# Fitting a nanobody to a bacterial nucleotidyltransferase

The starting design is a 115-residue nanobody set against a bacterial nucleotidyltransferase family protein. Every structure and binding change here is a computational prediction, unconfirmed by measurement.

Target sequence: MTGQPSLGNELFEFVRGLELPGGDYAVFGSGPLIVRGIVEATNDLDIICRGEAWERVREVGEISSFDDGNECVNLLDGRITFGVTWKYGAFDLDELIDTAEIIQDLPFVRLEHVVAYKEAADRPKDRKHLAVLRRWSGG

Starting nanobody: QVQLQESGGGLVQAGGSLRLSCAASGSIDSINSMTWYRQAPGKQREWVATMISDGDKLYASSVEGRFTLSRDNAKNTVYLQMNSLKPEDTAVYYCNLLMRMTQYWGQGTQVTVSS

Structure prediction before any mutation:
Amino acid sequence: MTGQPSLGNELFEFVRGLELPGGDYAVFGSGPLIVRGIVEATNDLDIICRGEAWERVREVGEISSFDDGNECVNLLDGRITFGVTWKYGAFDLDELIDTAEIIQDLPFVRLEHVVAYKEAADRPKDRKHLAVLRRWSGG
Amino acid sequence: QVQLQESGGGLVQAGGSLRLSCAASGSIDSINSMTWYRQAPGKQREWVATMISDGDKLYASSVEGRFTLSRDNAKNTVYLQMNSLKPEDTAVYYCNLLMRMTQYWGQGTQVTVSS
Repeated sequence: MTGQPSLGNELFEFVRGLELPGGDYAVFGSGPLIVRGIVEATNDLDIICRGEAWERVREVGEISSFDDGNECVNLLDGRITFGVTWKYGAFDLDELIDTAEIIQDLPFVRLEHVVAYKEAADRPKDRKHLAVLRRWSGG
Repeated sequence: QVQLQESGGGLVQAGGSLRLSCAASGSIDSINSMTWYRQAPGKQREWVATMISDGDKLYASSVEGRFTLSRDNAKNTVYLQMNSLKPEDTAVYYCNLLMRMTQYWGQGTQVTVSS
């Protein structure tokens, strides 16, 4: 039904082409909502990673920091951000990655975990996304 | 081995155009992307544009609408058409090939935009 391209699809394709070690990463943040069409694609993707995937992205990307000082790695001028931790809530990297769902050959953090994260963060954009998700699932 | 050859740089007046080329040769395999970066003296390297292996194109906001990527698949060459050039586009432009999580860099080509 939809035929409109989005920047999120291009970024998903870029990540897919990196062929990062399976089991060592997952798309986080708004990505799981975007891939399902729940919210519109954004200009950036957040990816959690560990182990060999983390080491590989550190070799090819620009090393930087989140606002809280934790290390991150950027590709495409920050349109893709890789990290081993994220700021809000109870964050269990291994659980998020180990339980990830494969959608279109990419691992995505499960929606219930994304919801829990956004509820803990409780930023205006997180509340907006939660509201959109509620309407989507109620329809 | 993989080798990258940039060309097309030069001196141009503001408002003008240049076309950069990046040709890849050697043991070319599963290319992930070919990317243009630029670096002005005293500044950090800046991402400009990326051609993904499937032909999709991504641009930095500072150049979108003015710069256009294209490619010649037979020659493993990506082109960057730069229109409406501004003095702030002055930099050394580098081609980067990402192939199987290994980066290959060209030597760079100077673009100078005079006011």

Numbering runs sequentially along each chain, without an antibody scheme. The nanobody's CDR2 lies along the target helix bearing E10, E13 and F14, while N32 in CDR1 hydrogen-bonds to the target's G17 backbone. In CDR3, M101 nestles among the target's L18, L20, R56, V57 and V60. Framework residue W47 rests on the target's L76, D77 and R79.

Each step mutates the nanobody and is compared with the current lead, the best design so far.

## Around the target's F14 and L18

Step 1. T50 grazes the target's F14 and L76, D54 sits against its E13, and L98 brushes its L18 and V60. In which direction does T50→S + D54→F + L98→E push binding?

Prediction: Steeply downward. No reliable pose emerges. A charge beside hydrophobic residues may be costly, but any of the three mutations could be responsible.

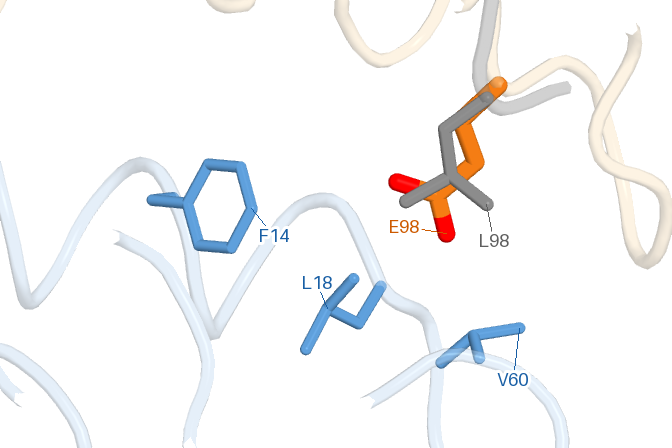
L98→E overlaid on the lead's pose near F14, L18 and V60, with the old side chain gray, the new one orange and target residues blue. Throughout, dashed lines are the polar contacts of just the one model drawn; a bond that most other predictions lack is treated as absent in the text.

Step 2. S33 lightly touches the target's F14, D56 lies against its E10, and L98 skims its L18 and V60. Does the S33→D + D56→P + L98→I variant bind less or more avidly than the current lead?

Prediction: Less avidly. Its placement is uncertain, so contacts offer no explanation, though proline could strain CDR2.

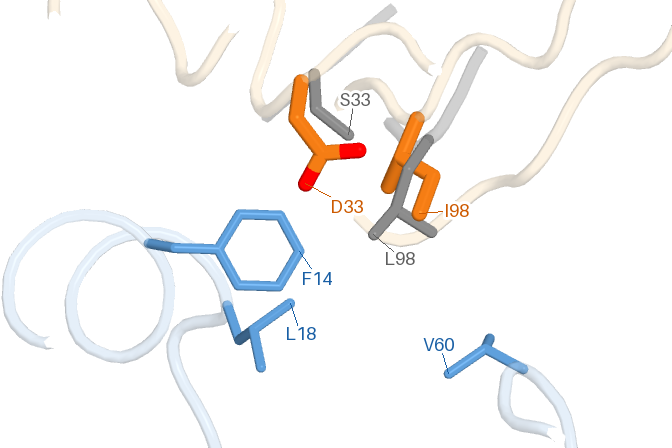
L98→I and S33→D overlaid on the lead's pose, with the target's F14, L18 and V60.

Step 3. N32 bonds to the target's G17 backbone, and L58 leans on its E10. With N32→D + L58→T, is binding tightened or loosened?

Prediction: Greatly loosened, by the look of it. The model finds no convincing fit. Aspartate lacks asparagine's hydrogen-bond donor, and threonine offers less hydrophobic surface; either might matter.

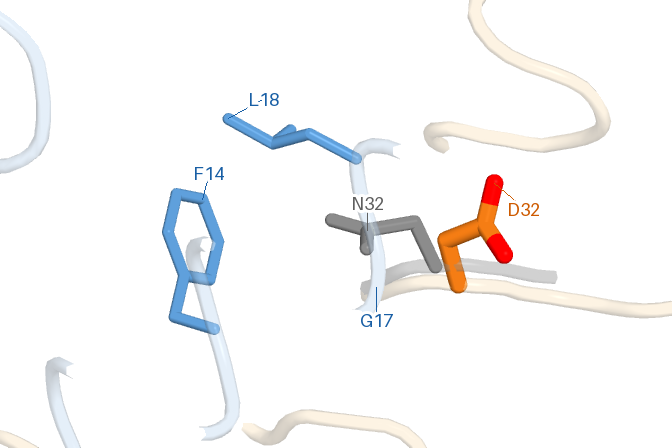
N32→D overlaid on the lead's pose, with the target's F14, G17 and L18.

Step 4. S33 sits at the edge of the target's F14. What happens to binding with S33→D alone?

Prediction: It likely goes down sharply. No dependable pose remains, perhaps because a carboxylate is poorly solvated beside an aromatic ring and repelled by nearby target glutamates. Why step 2 suffers less with the same mutation is unclear.

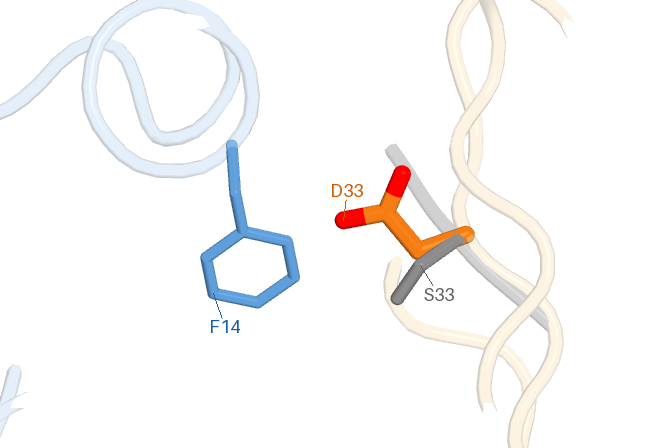
S33→D overlaid on the lead's pose, beside the target's F14.

## CDR2 and the acidic helix

Step 5. D56 rests against the target's E10. What does D56→S do to affinity?

Prediction: Raises it. S56 still touches E10, I52 joins it there, and N32 and S33 settle onto the target's F14. Removing a negative charge beside a glutamate probably lets the loops sit closer. This variant becomes the current lead.

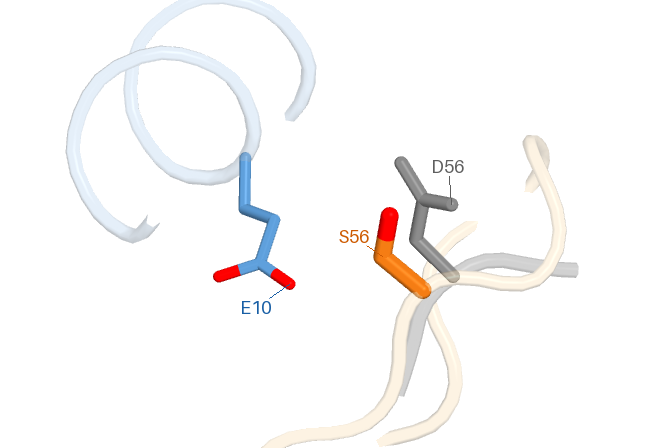
D56→S beside the target's E10.

Step 6. D54 crowds the target's like-charged E13, while L58 now only grazes its L7, E10, L11, L76 and R79. Which way does D54→S + L58→I push binding?

Prediction: Upward. S54 and S56 both hydrogen-bond to the target's E10, and I58 fits against its L7 and R79, although a few contacts elsewhere lapse. Trading repulsion for a hydrogen bond plausibly helps, as may the firmer packing. Both mutations carry forward.

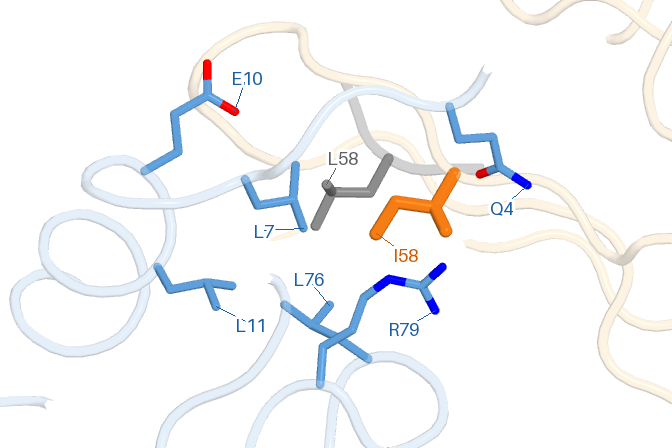
L58→I among the target's Q4, L7, E10, L11, L76 and R79.

## CDR1, CDR3 and the patch by the target's L20

Step 7. S30 has no steady contact, whereas M101 touches the target's L18, L20, R56, V57 and V60. Does the S30→N + M101→F variant bind less or more avidly than the current lead?

Prediction: Far less avidly. N30 stays free, and F101 keeps all those partners except V57. The pose shifts, and S54 trades its bond to the target's E10 for one to E13. These changes do not clearly explain so large a drop.

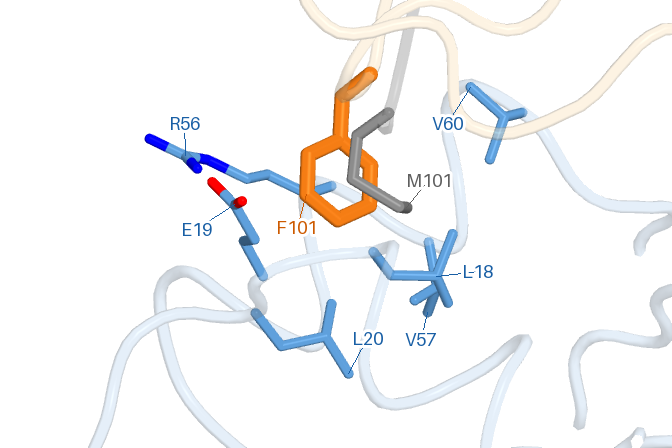
M101→F with the target's L18, E19, L20, R56, V57 and V60.

Step 8. N32 touches the target's F14 and L18 and bonds to its G17 backbone, S54 bonds to its E10, and K57 brushes its Q4. With N32→K + S54→A + K57→V, is binding tightened or loosened?

Prediction: Much loosened, it appears. K32 gains a salt bridge to the target's E19, but A54 only skims its E13, V57 has no steady partner, and two bonds to its Q4 vanish. One exposed salt bridge probably cannot repay the combined losses.

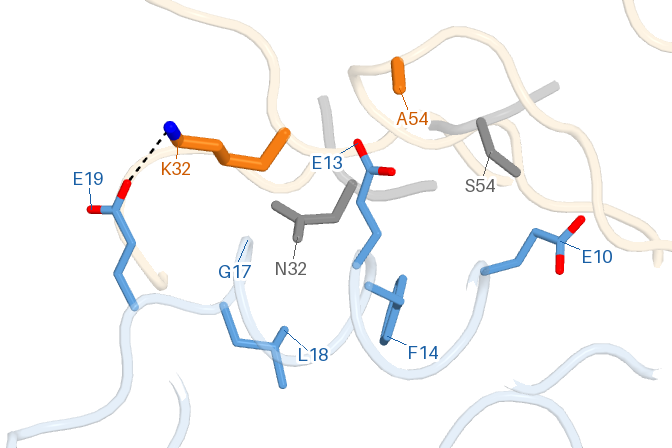
N32→K and S54→A with the target's E10, E13, F14, G17, L18 and E19.

Step 9. N32 bonds to the target's G17, R100 forms a salt bridge with its E19, and M101 fills the patch by its L20. What happens to binding in the N32→V + R100→G + M101→F variant?

Prediction: It likely goes up. V32 rests on the target's G17, G100 makes no steady contact, and F101 meets the target's L20, R56 and V60. The pose shifts, with W47 gaining the target's L76 and R79 and a backbone bond to its D77. Given step 7, phenylalanine's effect seems to depend on its neighbours; glycine may give CDR3 room to adjust. All three mutations enter the lead.

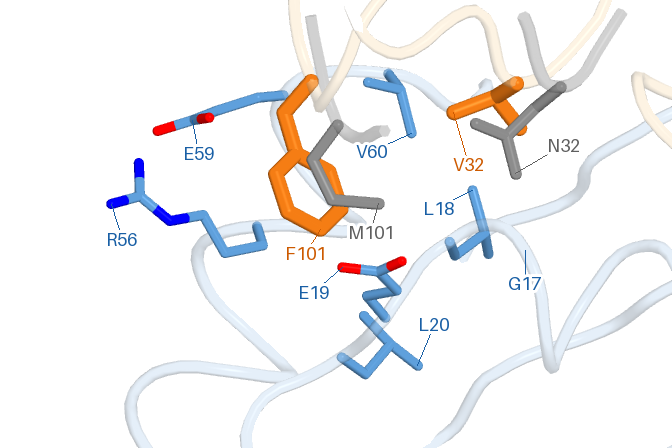
M101→F and N32→V with the target's G17, L18, E19, L20, R56, E59 and V60.

## Across the CDR2 and CDR3 contacts

Step 10. S56 now hydrogen-bonds to the target's E13, and L98 touches its V60. What does S56→R + L98→F do to affinity?

Prediction: Lowers it substantially. Yet the new arginine forms salt bridges with the target's E10 and E13, and F98 reaches its L18 as well as V60. The contacts do not explain the loss; accommodating two larger side chains may be costly.

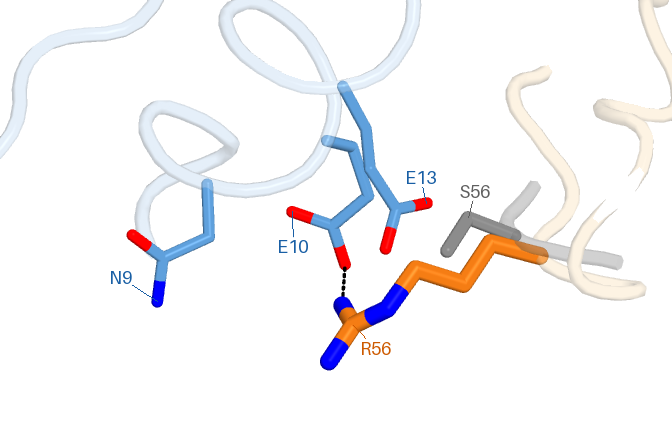
S56→R with the target's N9, E10 and E13.

Step 11. T50 and I52 lie on the target's F14, I52 also meets its E10, and F101 covers its L20, R56 and V60. In which direction does T50→I + I52→N + F101→L push binding?

Prediction: Far downward. The nanobody cannot be placed reliably. Polar asparagine may cover F14 poorly, though the mutations cannot be separated.

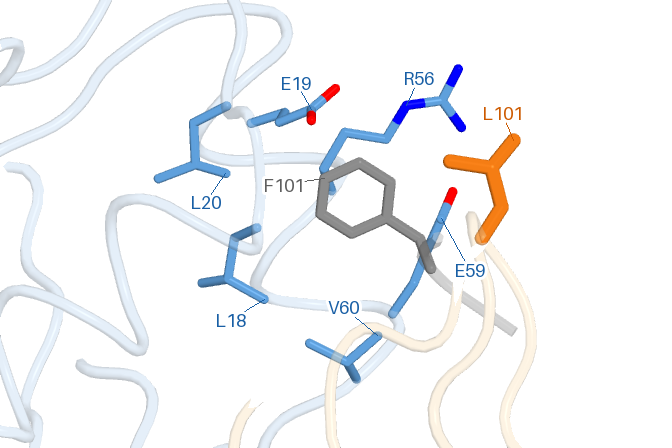
F101→L overlaid on the lead's pose, with the target's L18, E19, L20, R56, E59 and V60.

Step 12. K57 grazes the target's E10, Y59's backbone bonds to its R79, and F101 occupies the patch by its L20. Does the K57→Y + Y59→D + F101→M variant bind less or more avidly than the current lead?

Prediction: About equally avidly. Y57 skims the target's Q4 and P5, D59 bonds to that Q4, and M101 regains the target's L18 and V57. The pose shifts and W47 loses its hold, so gains and losses may cancel. The lead is unchanged.

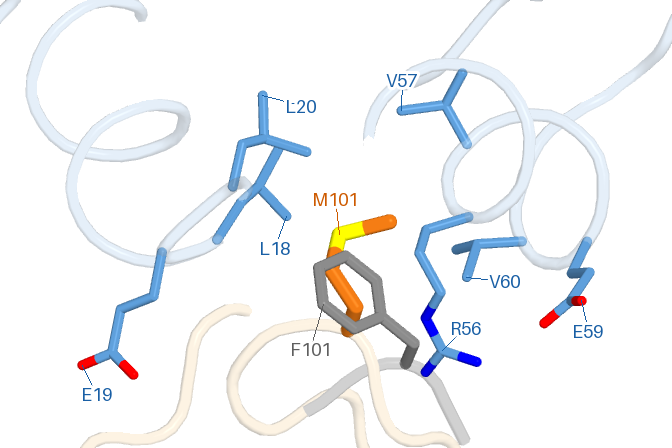
F101→M with the target's L18, E19, L20, R56, V57, E59 and V60.

Step 13. S33 and I52 both press on the target's F14, and I52 also touches its E10. With S33→P + I52→Y, is binding tightened or loosened?

Prediction: Severely loosened, by the look of it. No trustworthy pose appears. Proline may distort CDR1, or tyrosine may overcrowd the space by F14.

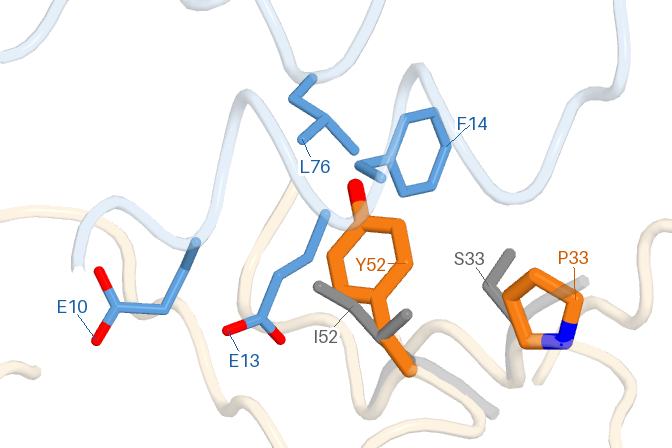
I52→Y and S33→P overlaid on the lead's pose, with the target's E10, E13, F14 and L76.

Step 14. I52 spans the target's E10 and F14, S54 bonds to its E13, and F101 meets its L20, R56 and V60. What happens to binding with I52→T + S54→K + F101→L?

Prediction: It likely goes down. T52 keeps F14 and bonds to E13, K54 touches E13 without a salt bridge, and L101 keeps the same partners. L98 slips off the target's V60. Thinner hydrophobic packing may be the cause.

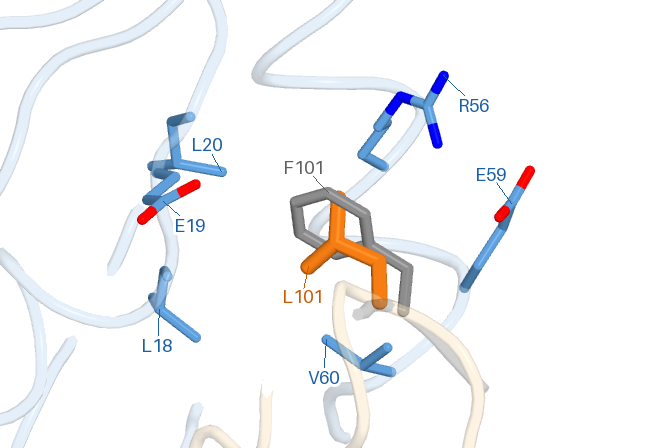
F101→L with the target's L18, E19, L20, R56, E59 and V60.

Step 15. I52 touches the target's E10 and F14, L98 its V60, and F101 its L20, R56 and V60. What does I52→L + L98→F + F101→Y do to affinity?

Prediction: Lowers it. L52 adds the target's E13, and F98 adds its F14 and L18. Y101 bonds to the target's R56 and L18 backbone but leaves L20 and V60, while S56 loses its bond to E13. The new polar contacts may not replace what is lost.

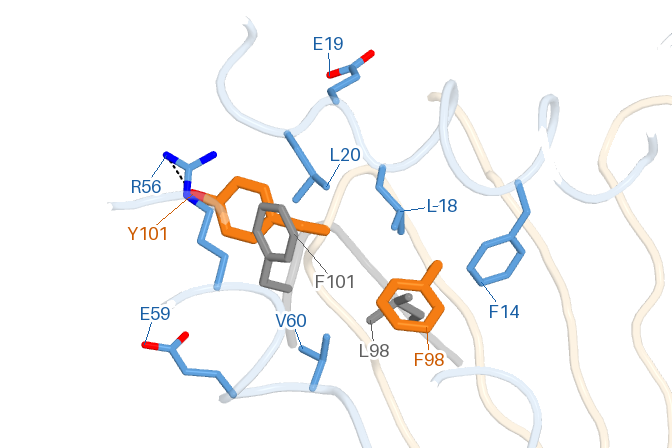
F101→Y and L98→F with the target's F14, L18, E19, L20, R56, E59 and V60.

Step 16. Neither S30 nor S53 steadily touches the target, while I52 lies on its E10 and F14. Which way does S30→N + I52→L + S53→D push binding?

Prediction: Upward. N30 and D53 remain free of steady contacts, L52 rests on the target's E13 and F14, and V32 also reaches F14. Better coverage of that ring may help, though no mutation is isolated. This variant takes the lead.

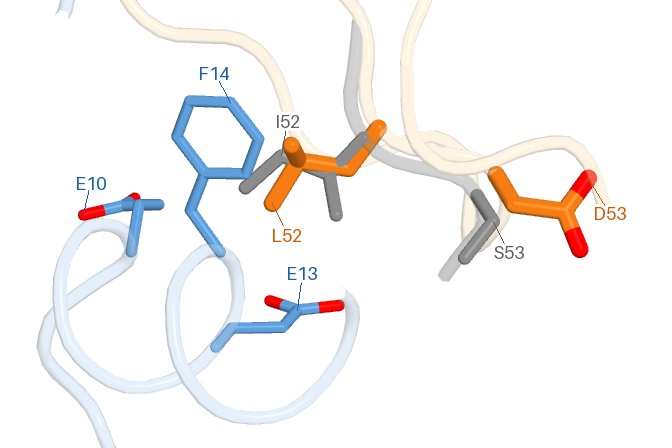
I52→L and S53→D with the target's E10, E13 and F14.

Step 17. S33 touches the target's F14, I58 its E10 and L11, and F101 its L20, R56 and V60. Does the S33→D + I58→D + F101→H variant bind less or more avidly than the current lead?

Prediction: Far less avidly. No credible pose results. S33→D was damaging alone in step 4, and another acid beside the target's E10 may add repulsion.

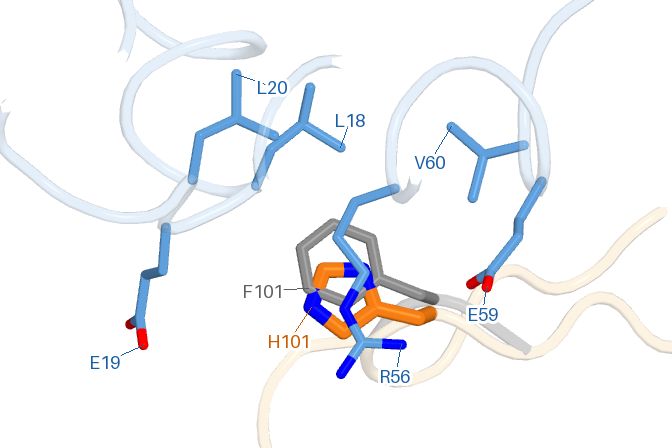
F101→H overlaid on the lead's pose, with the target's L18, E19, L20, R56, E59 and V60.

## The whole interface

The best design comes from step 16 and carries S30→N + N32→V + I52→L + S53→D + D54→S + D56→S + L58→I + R100→G + M101→F. Its interface is modelled with confidence, and its predicted binding is far better than the starting design's.

Final nanobody: QVQLQESGGGLVQAGGSLRLSCAASGSIDNIVSMTWYRQAPGKQREWVATMLDSGSKIYASSVEGRFTLSRDNAKNTVYLQMNSLKPEDTAVYYCNLLMGFTQYWGQGTQVTVSS

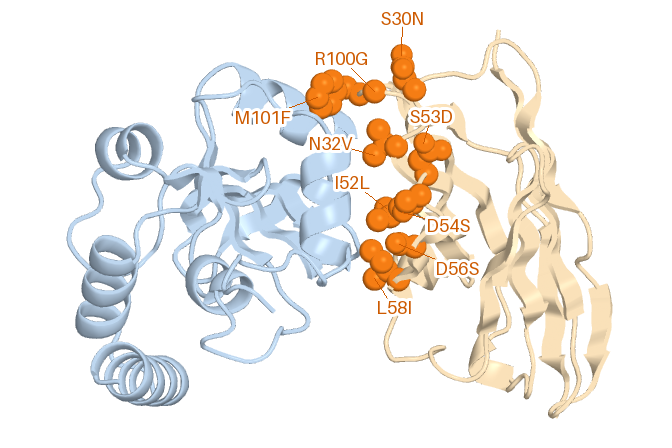
The final complex, with the target pale blue, the nanobody pale orange and side chains that differ from the start as orange spheres.

The predictions favor small, neutral hydrogen-bond donors facing the target's E10 and E13, namely serines at binder positions 54 and 56. They favor compact side chains around the target's F14, supplied by V32, S33 and L52, with I58 against the target's E10 and L11.

The patch formed by the target's L20, R56 and V60 appears to want a large hydrophobic residue at binder position 101, phenylalanine or methionine depending on context, with L98 alongside. Q103 bonds to the target's E59 and V60 backbone, while W47 and the backbone of Y59 hold the region around the target's D77 and R79.

The clearest things to avoid are aspartates at binder positions 33 and 56, the only substitutions compared singly. Evidence against prolines, or aromatics at 52 and 98, comes only from combined mutations. Extra salt bridges are no guarantee either: the predictions favor a close, uncharged fit against this acidic helix.